Mutating a nanobody against a Eubacteriales glutaredoxin family protein

The starting design is a 116-residue nanobody (VHH) with no reliably predicted way of sitting on its target, a glutaredoxin family protein from Eubacteriales.

Starting nanobody: QVQLQESGGGLVQAGGSLRLSCVASGRTSGIVASVWFRQAPGKERKFVAAIDDDKIAYAESVKGRFTISRDNAKNTVHLQMNSLKPEDTAVYYCHSFDIEYEGDYWGKGTQVTVSS

Target: MKDITVYTSTTCSFCHMVKDYLDSKGLKYTEKNIAEDKEARMEMMKMGFTGVPVVIIGDEKILGYDKAKIDAALED

Folding the sequences together gives this model.
């Protein structure tokens, strides 16, 4: 079982779509909201990402609501 | 509604110094963090340095050579780049995080070229 982390913000529509998708697959994940969590903001900047959602599955870092990449990362 | 303007790039010999500036204008009250990235031709944009209130972080490749600072009175973020190397050659981009608006605030970039 791989650890899943999702970086989100409060008003992010695609973030809700990612969470809905993971929920539909029965997967658990940690949510980090960059609007409320300064350390999460710094983490995201250091990874080179400029927007949300960012989905971390194991070692894979995925920008945006990209079902194909999410599915691929889950199969490893 | 935030505009970002980078300046300070140019051509410099290895071992030299440059000071980049990023001036924010428009609605800047929501900006909580600023970051510098750089992008060499054919490469992905990479993190250089970030400042978020009292927290500062640097990429390992620039620690001890680059210093990020903020002048809140002028809504300006600076990147002092010392002991420059040819591998520092890139377009340098400023980015700002606005806690109220999740839009992507990028400048147009400033070219830094370090000759050996």
């Amino acid at each position: 079982m791989k650890d899943i982390t999702v970086y989100t913000s409060t008003t992010c529509s695609f973030c809700h779509m990612v969470k809905d998708y993971l929920d539909s697959k029965g997967l658990k994940y940690t949510e980090k909201n960059i609007a409320e969590d300064k350390e999460a903001r710094m983490e995201m900047m250091k990874m080179g990402f400029t927007g949300v959602p960012v989905v971390i599955i194991g070692d894979e870092k995925i920008l945006g609501y990209d079902k194909a990449k999410i599915d691929a990362a889950l199969e490893d | 509604q935030v505009q970002l303007q980078e300046s300070g790039g140019g051509l410099v010999q290895a071992g030299g110094s440059l000071r980049l500036s990023c001036v924010a204008s428009g609605r800047t009250s929501g900006i909580v963090a600023s970051v510098w990235f750089r992008q060499a031709p054919g490469k992905e944009r990479k993190f250089v340095a970030a400042i978020d209130d009292d927290k500062i972080a640097y990429a390992e490749s620039v620690k001890g050579r680059f210093t990020i600072s903020r002048d809140n009175a002028k809504n300006t973020v600076h990147l002092q780049m010392n002991s420059l190397k040819p591998e520092d050659t890139a377009v340098y981009y400023c980015h700002s995080f606005d806690i109220e608006y999740e839009g992507d605030y990028w400048g147009k970039g400033t070219q830094v070229t370090v000759s050996s």

All structures and outcomes here are computed, so each verdict reflects a model's rating of the interface and not an experiment. Residues are numbered sequentially along each chain, with no antibody numbering scheme. Every mutation is in the nanobody, and each variant is built from and compared with the working design, meaning the best one so far.

1. What does p.Glu100Arg, a charge reversal in CDR3, do to the starting design? Without a dependable pose, Glu100 has no partner that can be named. The mutation is predicted to be tolerated, and the working design stays as it is. The placement remains uncertain with arginine, so there are no contacts from which to infer a charge preference.

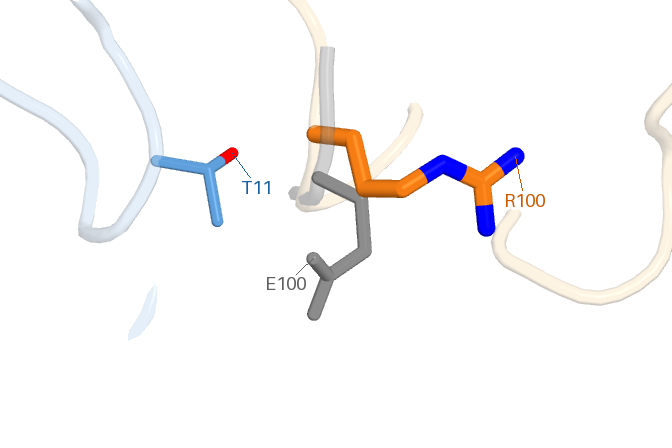
The p.Glu100Arg site near target Thr11, with the old binder laid onto the new pose, the old side chain gray, the new one orange and the target blue. Here and below, any dashes link polar atoms that lie close in one sampled model; a bond that most other predictions lack is treated as absent in the text.

2. How does p.Phe97Tyr fare, adding a hydroxyl to an aromatic ring in CDR3? The contacts of Phe97 are likewise unknown at this stage. This change is predicted to be harmless, but it brings no gain and is not kept. The model still cannot place the nanobody, so the result says little about the surroundings of the ring.

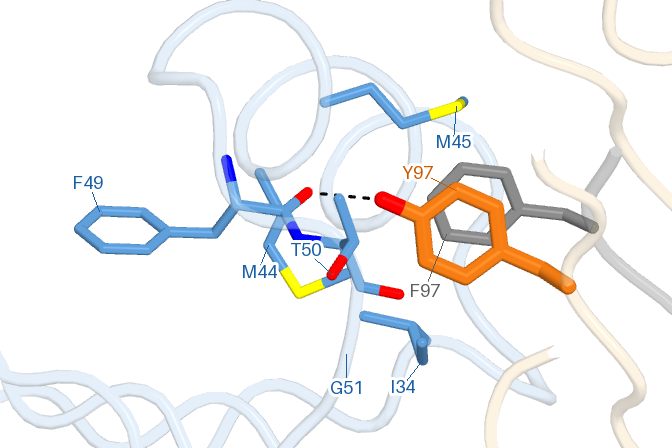
The p.Phe97Tyr site with target Ile34, Met44, Met45 and Thr50.

3. What follows when p.Asp52Tyr in CDR2 is combined with p.Phe97Ile in CDR3? An acid becomes aromatic and an aromatic residue becomes branched and aliphatic, both at sites without established contacts. The variant underperforms in silico and is dropped. It has no trustworthy pose to explain the decline, and neither mutation can be blamed separately.

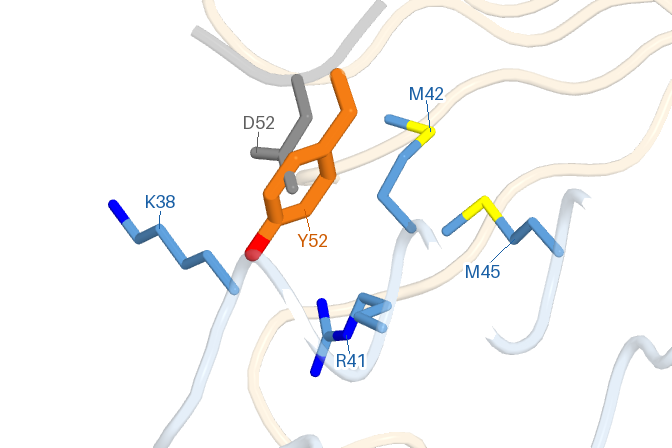
The p.Asp52Tyr site with target Lys38, Arg41, Met42 and Met45.

4. What is the effect of p.Lys55Leu, which replaces a positive CDR2 side chain with a hydrophobic one? Lys55 has no assignable contact. The variant is more likely to bind, by the model, and becomes the working design. A credible pose now emerges, with Leu55 resting against Lys38 in a target helix. Leucine can pack along the hydrocarbon stem of a lysine, whereas the original residue may have been repelled by its charge.

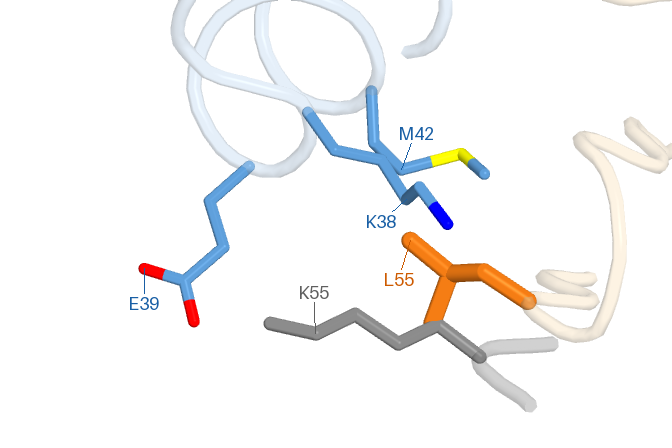
The p.Lys55Leu site with target Lys38, Glu39 and Met42.

5. How does the interface respond to p.Leu55Trp together with p.Phe97Leu? Leu55 touches target Lys38, while Phe97 lies against target Ile34, Arg41, Met44 and Thr50. The pair is predicted to be damaging and is discarded. The pose becomes uncertain again. Tryptophan may be too bulky beside the helix, or leucine may cover too little of the surface that the ring occupied, but this variant cannot separate the two possibilities.

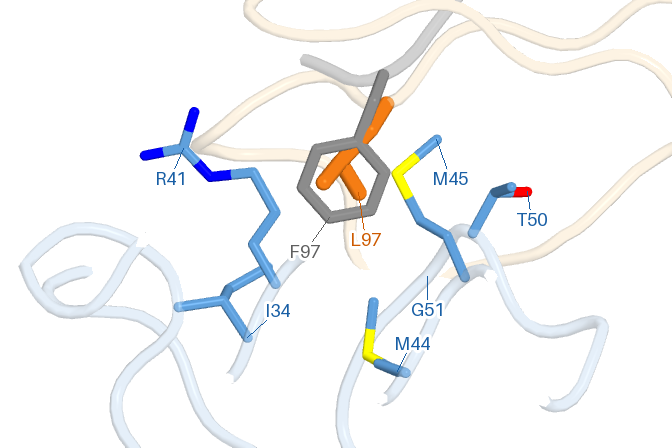
The p.Phe97Leu site with target Ile34, Arg41, Met44 and Thr50.

6. What happens with two new glutamines, p.Asp53Gln in CDR2 and p.Gly103Gln in CDR3? Asp53 forms a salt bridge with target Lys38, and Gly103 only grazes target Gly51. Together they are predicted to be tolerated, leaving the working design unchanged. Gln53 hydrogen-bonds to Lys38, while Gln103 finds no lasting partner. Nanobody Glu102 gains hydrogen bonds to target Ser9 and the backbone of Thr10 and Thr11. Against that, nanobody Asp52 loses its packing with target Lys38, as does Phe97 with target Met44 and Thr50. The gains and losses may roughly cancel.

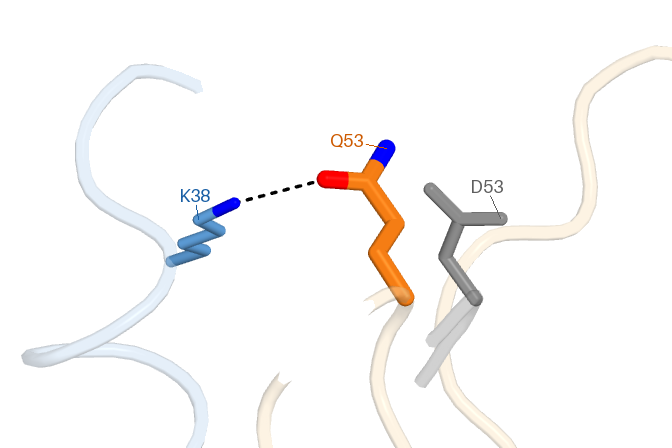
The p.Asp53Gln site with target Lys38.

7. Does a large side chain at position 103, introduced by p.Gly103Phe, make a difference? The glycine has only its glancing contact with target Gly51. By the model, this variant is about as likely to bind as the working design, so glycine stays. Phe103 makes no persistent contact, and nanobody Glu102 loses a hydrogen bond to the backbone of target Ser13. Since neither glutamine nor phenylalanine engages the target, a side chain here probably lies outside the useful interface.

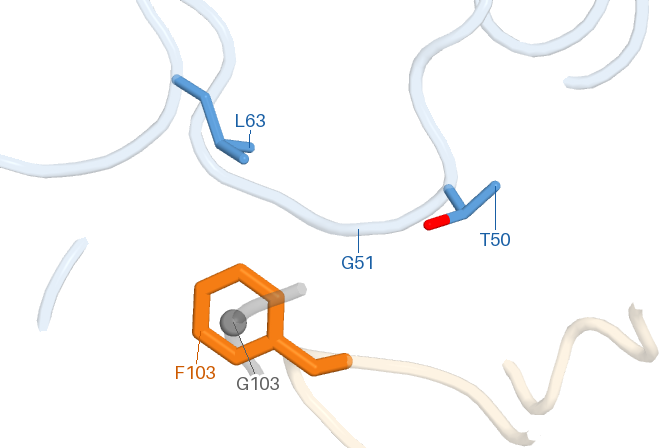
The p.Gly103Phe site with target Thr50, Gly51 and Leu63.

8. What comes of trimming one carbon from CDR3 with p.Ile99Val? Ile99 sits against Ala35 in a target loop. The trim is predicted to be harmless, though it is not adopted. Valine still reaches Ala35, which suggests that the extra carbon is dispensable. Nanobody Asp52 loses its packing against target Lys38, and Glu102 its hydrogen bond to the backbone of target Ser13, at no evident cost.

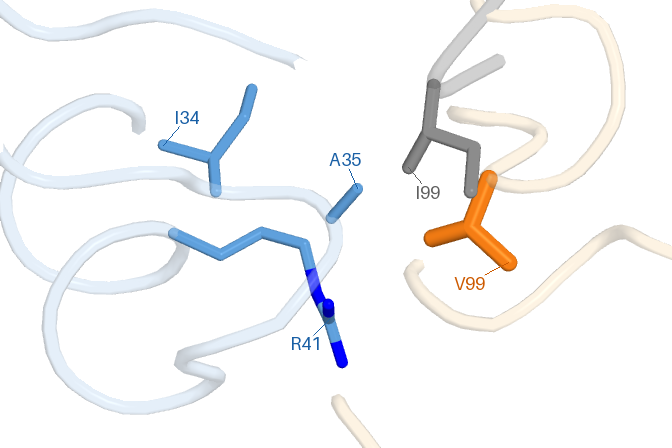
The p.Ile99Val site with target Ile34, Ala35 and Arg41.

9. How do p.Phe97Tyr and p.Ile99Ala behave together? Phe97 contacts target Ile34, Arg41, Met44 and Thr50, and Ile99 contacts target Ala35. This variant outperforms the working design in silico, and both mutations are carried forward. Tyr97 lies against target Ile34, Ala35, Arg41 and Met45, while Ala99 just brushes Ala35 and Arg41. Nanobody Leu55 adds contact with target Glu39, and Asp52 stops packing against target Lys38. Nanobody Glu102 now packs against and hydrogen-bonds to target Ser9, giving up Cys12 and the Ser13 backbone. The smaller residue at 99 may let the tyrosine and its loop settle differently. Neither mutation earns the credit alone, since tyrosine was tried singly only before there was a stable pose.

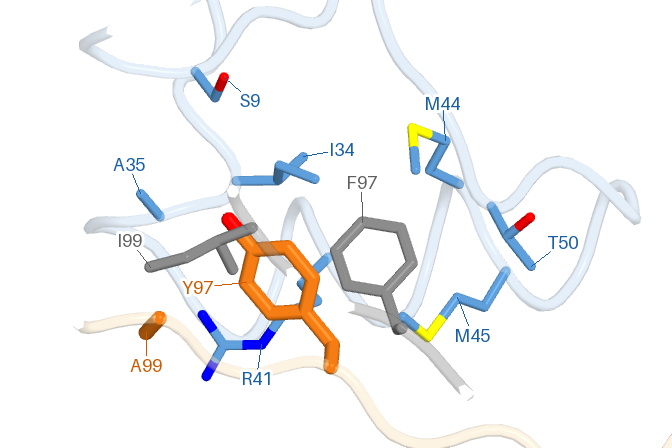
The p.Phe97Tyr and p.Ile99Ala sites with target Ser9, Ile34, Ala35, Arg41 and Met45.

10. What if two CDR2 acids become aromatic, through p.Asp52Tyr and p.Asp54Trp? In the working design, Asp52 forms a salt bridge with target Arg41 and Asp54 with target Lys38. The combination is predicted to be severely damaging and is rejected. The model can no longer place the nanobody with confidence. A likely reason is that bulky, uncharged rings crowd the helix and fail to balance its positive charges, although each mutation's share is unknown.

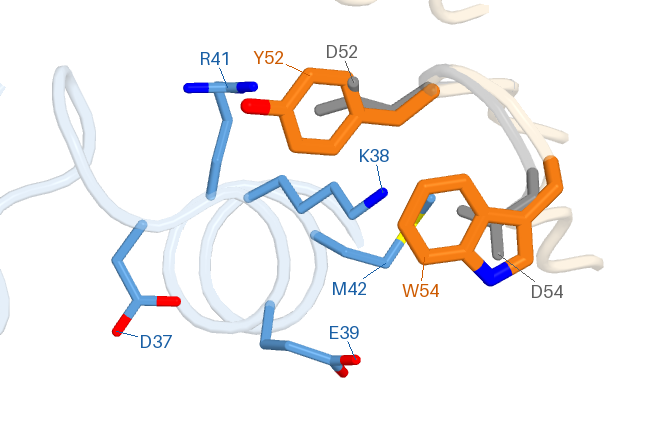
The p.Asp52Tyr and p.Asp54Trp variant laid onto the earlier design's pose, with target Asp37, Lys38, Glu39, Arg41 and Met42.

11. What about p.Asp52Ser with p.Leu55Ile, which add no bulk? Asp52 pairs with target Arg41, and Leu55 leans on target Lys38 and Glu39. The variant is far less likely to bind, by the model, and is set aside. Again no dependable pose remains. Serine cannot form the salt bridge, and isoleucine branches closer to the backbone than leucine does, so lost charge, altered shape or both could be responsible.

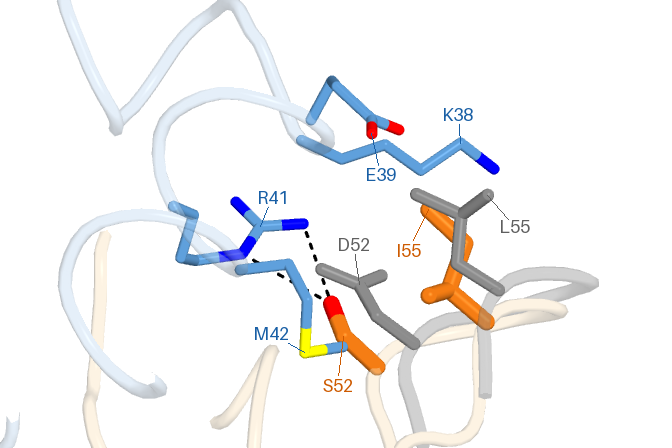
The p.Asp52Ser and p.Leu55Ile sites with target Lys38, Glu39, Arg41 and Met42.

12. What does lengthening a CDR1 side chain with p.Ala33Met do? Ala33 touches only Met45 on the target helix. The mutation is predicted to be highly advantageous and enters the working design. Met33 spans target Arg41, Met42 and Met45. Other nanobody residues gain packing too: Asp52 with target Lys38, Leu55 with target Met42 and His95 with target Met45. Meanwhile, nanobody Phe37 loses target Gly48 and Tyr97 loses target Met45. The flexible, nonpolar methionine probably fills space that alanine left empty and seats the helix more snugly.

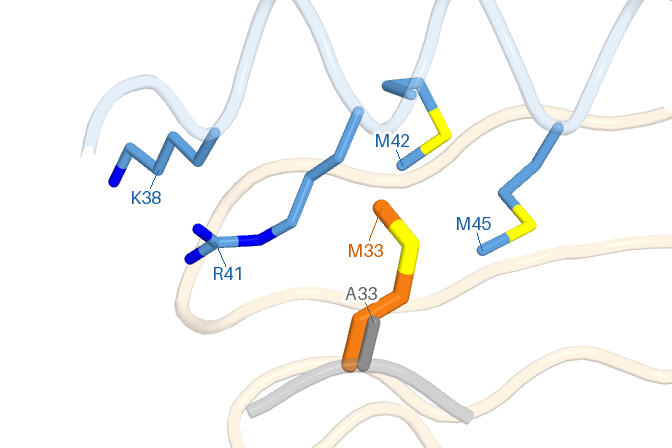
The p.Ala33Met site with target Lys38, Arg41, Met42 and Met45.

13. How does a nearby enlargement, p.Val35Leu, turn out? Val35 in CDR1 rests against target Met45. The change is predicted to be harmful, so valine is retained. Leu35 still touches Met45 but reaches nothing new, and nanobody His95 loses its contact with that methionine. This space seems adequately filled already, so that extra bulk disturbs a neighbor.

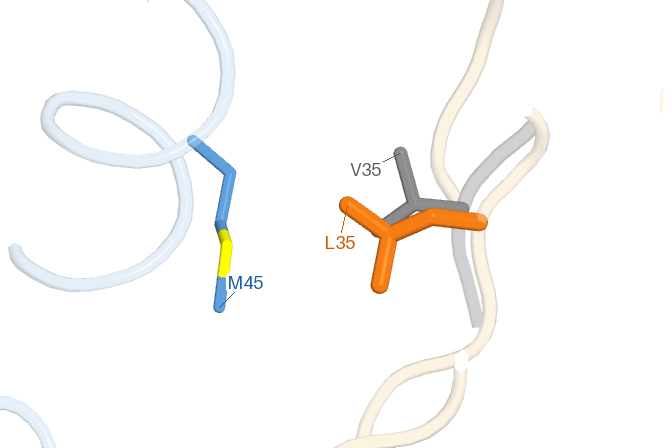
The p.Val35Leu site with target Met45.

14. What results from p.Glu102Tyr in CDR3? Glu102 hydrogen-bonds to target Ser9, Thr10 and Thr11, including the backbone of both threonines, and packs against these residues and Ala35. The variant underperforms by a wide margin in silico and is not kept. Tyr102 still touches target Thr10 and Ala35, but the hydrogen bonds are gone. A carboxylate can accept bonds from several hydroxyl and backbone NH groups at once, a role that tyrosine apparently cannot take over at this loop.

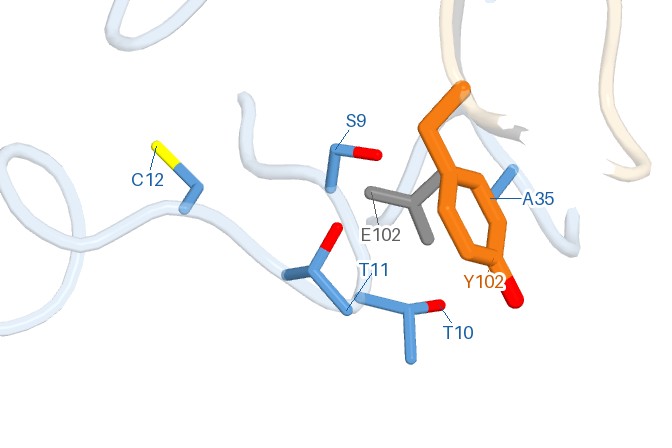
The p.Glu102Tyr site with target Ser9, Thr10, Thr11, Cys12 and Ala35.

15. Does adding a negative charge to CDR1 with p.Ser29Glu matter? Ser29 has no consistent contact with the target. The mutation is predicted to be tolerated, and the working design keeps its serine. Glu29 finds no partner either, presumably because it lies too far from the target's basic residues.

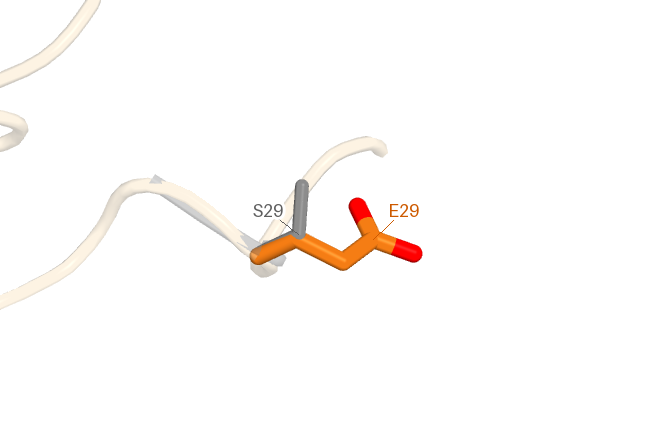
The p.Ser29Glu site, with no target residue close enough to be drawn.

16. What is the consequence of p.Ala57Tyr in CDR2? Ala57 is tucked against target Met42 and Lys46. By the model, the variant is less likely to bind, and alanine stays. Tyr57 touches the same residues, so the contacts alone do not explain the decline. The ring may simply be too large for a close approach to the helix.

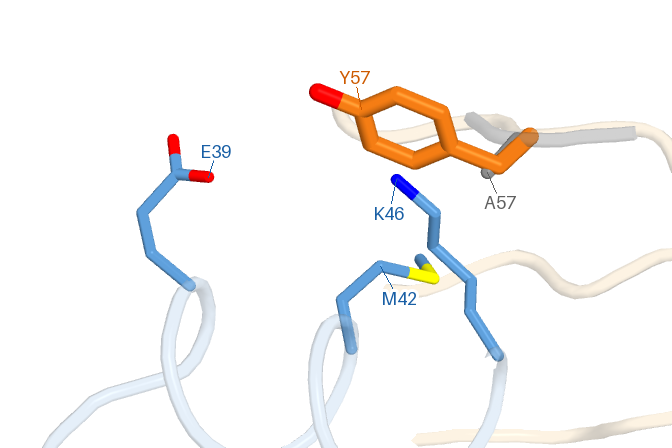
The p.Ala57Tyr site with target Glu39, Met42 and Lys46.

17. How does p.Leu55Gln, a polar replacement of similar size, compare? Leu55 now lies across target Lys38, Glu39 and Met42. The substitution is predicted to be very harmful and is discarded. Gln55 keeps only Met42. Nanobody Met33 also loses target Met45, and Asp52 loses both its packing against target Lys38 and its salt bridge with target Arg41. Leucine's nonpolar fit appears to hold the neighboring contacts in place, which agrees with its earlier advantage over lysine.

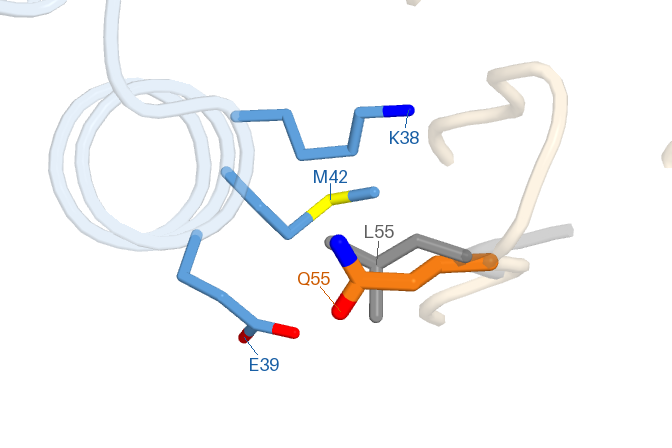
The p.Leu55Gln site with target Lys38, Glu39 and Met42.

18. What do p.Asp52Glu in CDR2 and p.Asp104Gly in CDR3 do together? Asp52 packs against target Lys38 and forms a salt bridge with target Arg41, while Asp104 only skims target Thr50. The pair is predicted to be helpful, and both join the working design. Glu52 keeps the aspartate's interactions, and Gly104 has no stable contact. Nanobody Phe37 regains target Gly48 and Tyr97 regains target Met45. Nanobody Met33 loses that methionine, and Glu102 loses its hydrogen bond to the side chain of target Thr10. A longer acid may preserve the bridge while allowing a small shift, or glycine may relax CDR3, but their effects are not separated here.

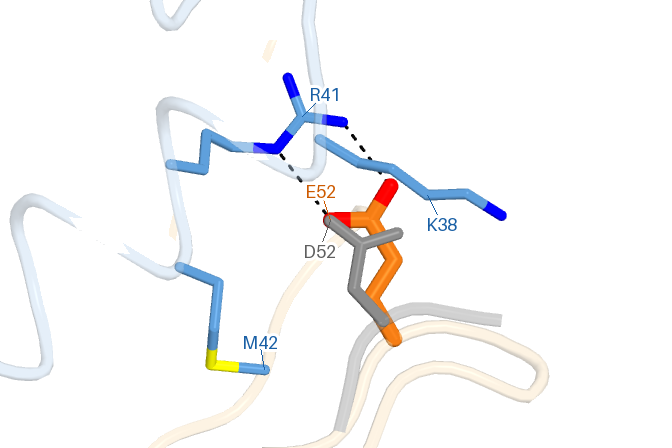
The p.Asp52Glu site with target Lys38, Arg41 and Met42.

The best design overall carries p.Ala33Met, p.Asp52Glu, p.Lys55Leu, p.Phe97Tyr, p.Ile99Ala and p.Asp104Gly. It far outperforms the starting design in silico, and its interface is predicted with confidence.

Final nanobody: QVQLQESGGGLVQAGGSLRLSCVASGRTSGIVMSVWFRQAPGKERKFVAAIEDDLIAYAESVKGRFTISRDNAKNTVHLQMNSLKPEDTAVYYCHSYDAEYEGGYWGKGTQVTVSS

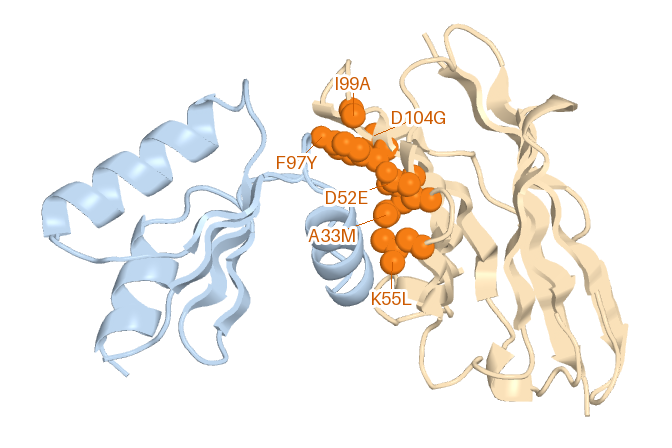
The whole final complex, with the target pale blue, the nanobody pale orange and the side chains that differ from the start as orange spheres.

Against this target, the predictions favor a closely fitted nonpolar surface along the helix that runs through Lys38, Arg41, Met42, Met45 and Lys46. The clearest evidence is for leucine at nanobody position 55 and methionine at 33, each supported by single mutations. Small side chains suit positions 35 and 57, where valine and alanine do better than the larger residues tried. An aromatic ring at 97 links the helix to target Ile34 and Ala35, although aliphatic replacements were tested only alongside other mutations. The nanobody framework extends the surface, with Phe47 against target Met45 and Lys46, and Phe37 and Trp106 against target Thr50.

The predictions also favor acids in particular places: nanobody Glu102 to hydrogen-bond with the target loop from Ser9 to Thr11, and an acid at 52 to pair with target Arg41, though position 52 was never changed alone. Nanobody Asp53 pairs with target Lys38 but appears more replaceable, and the changes tried at 29, 100 and 103 offer no gain. The model advises against a polar or positive residue at 55, tyrosine at 102, added bulk at 35 or 57, and combinations that remove the negative charge at 52.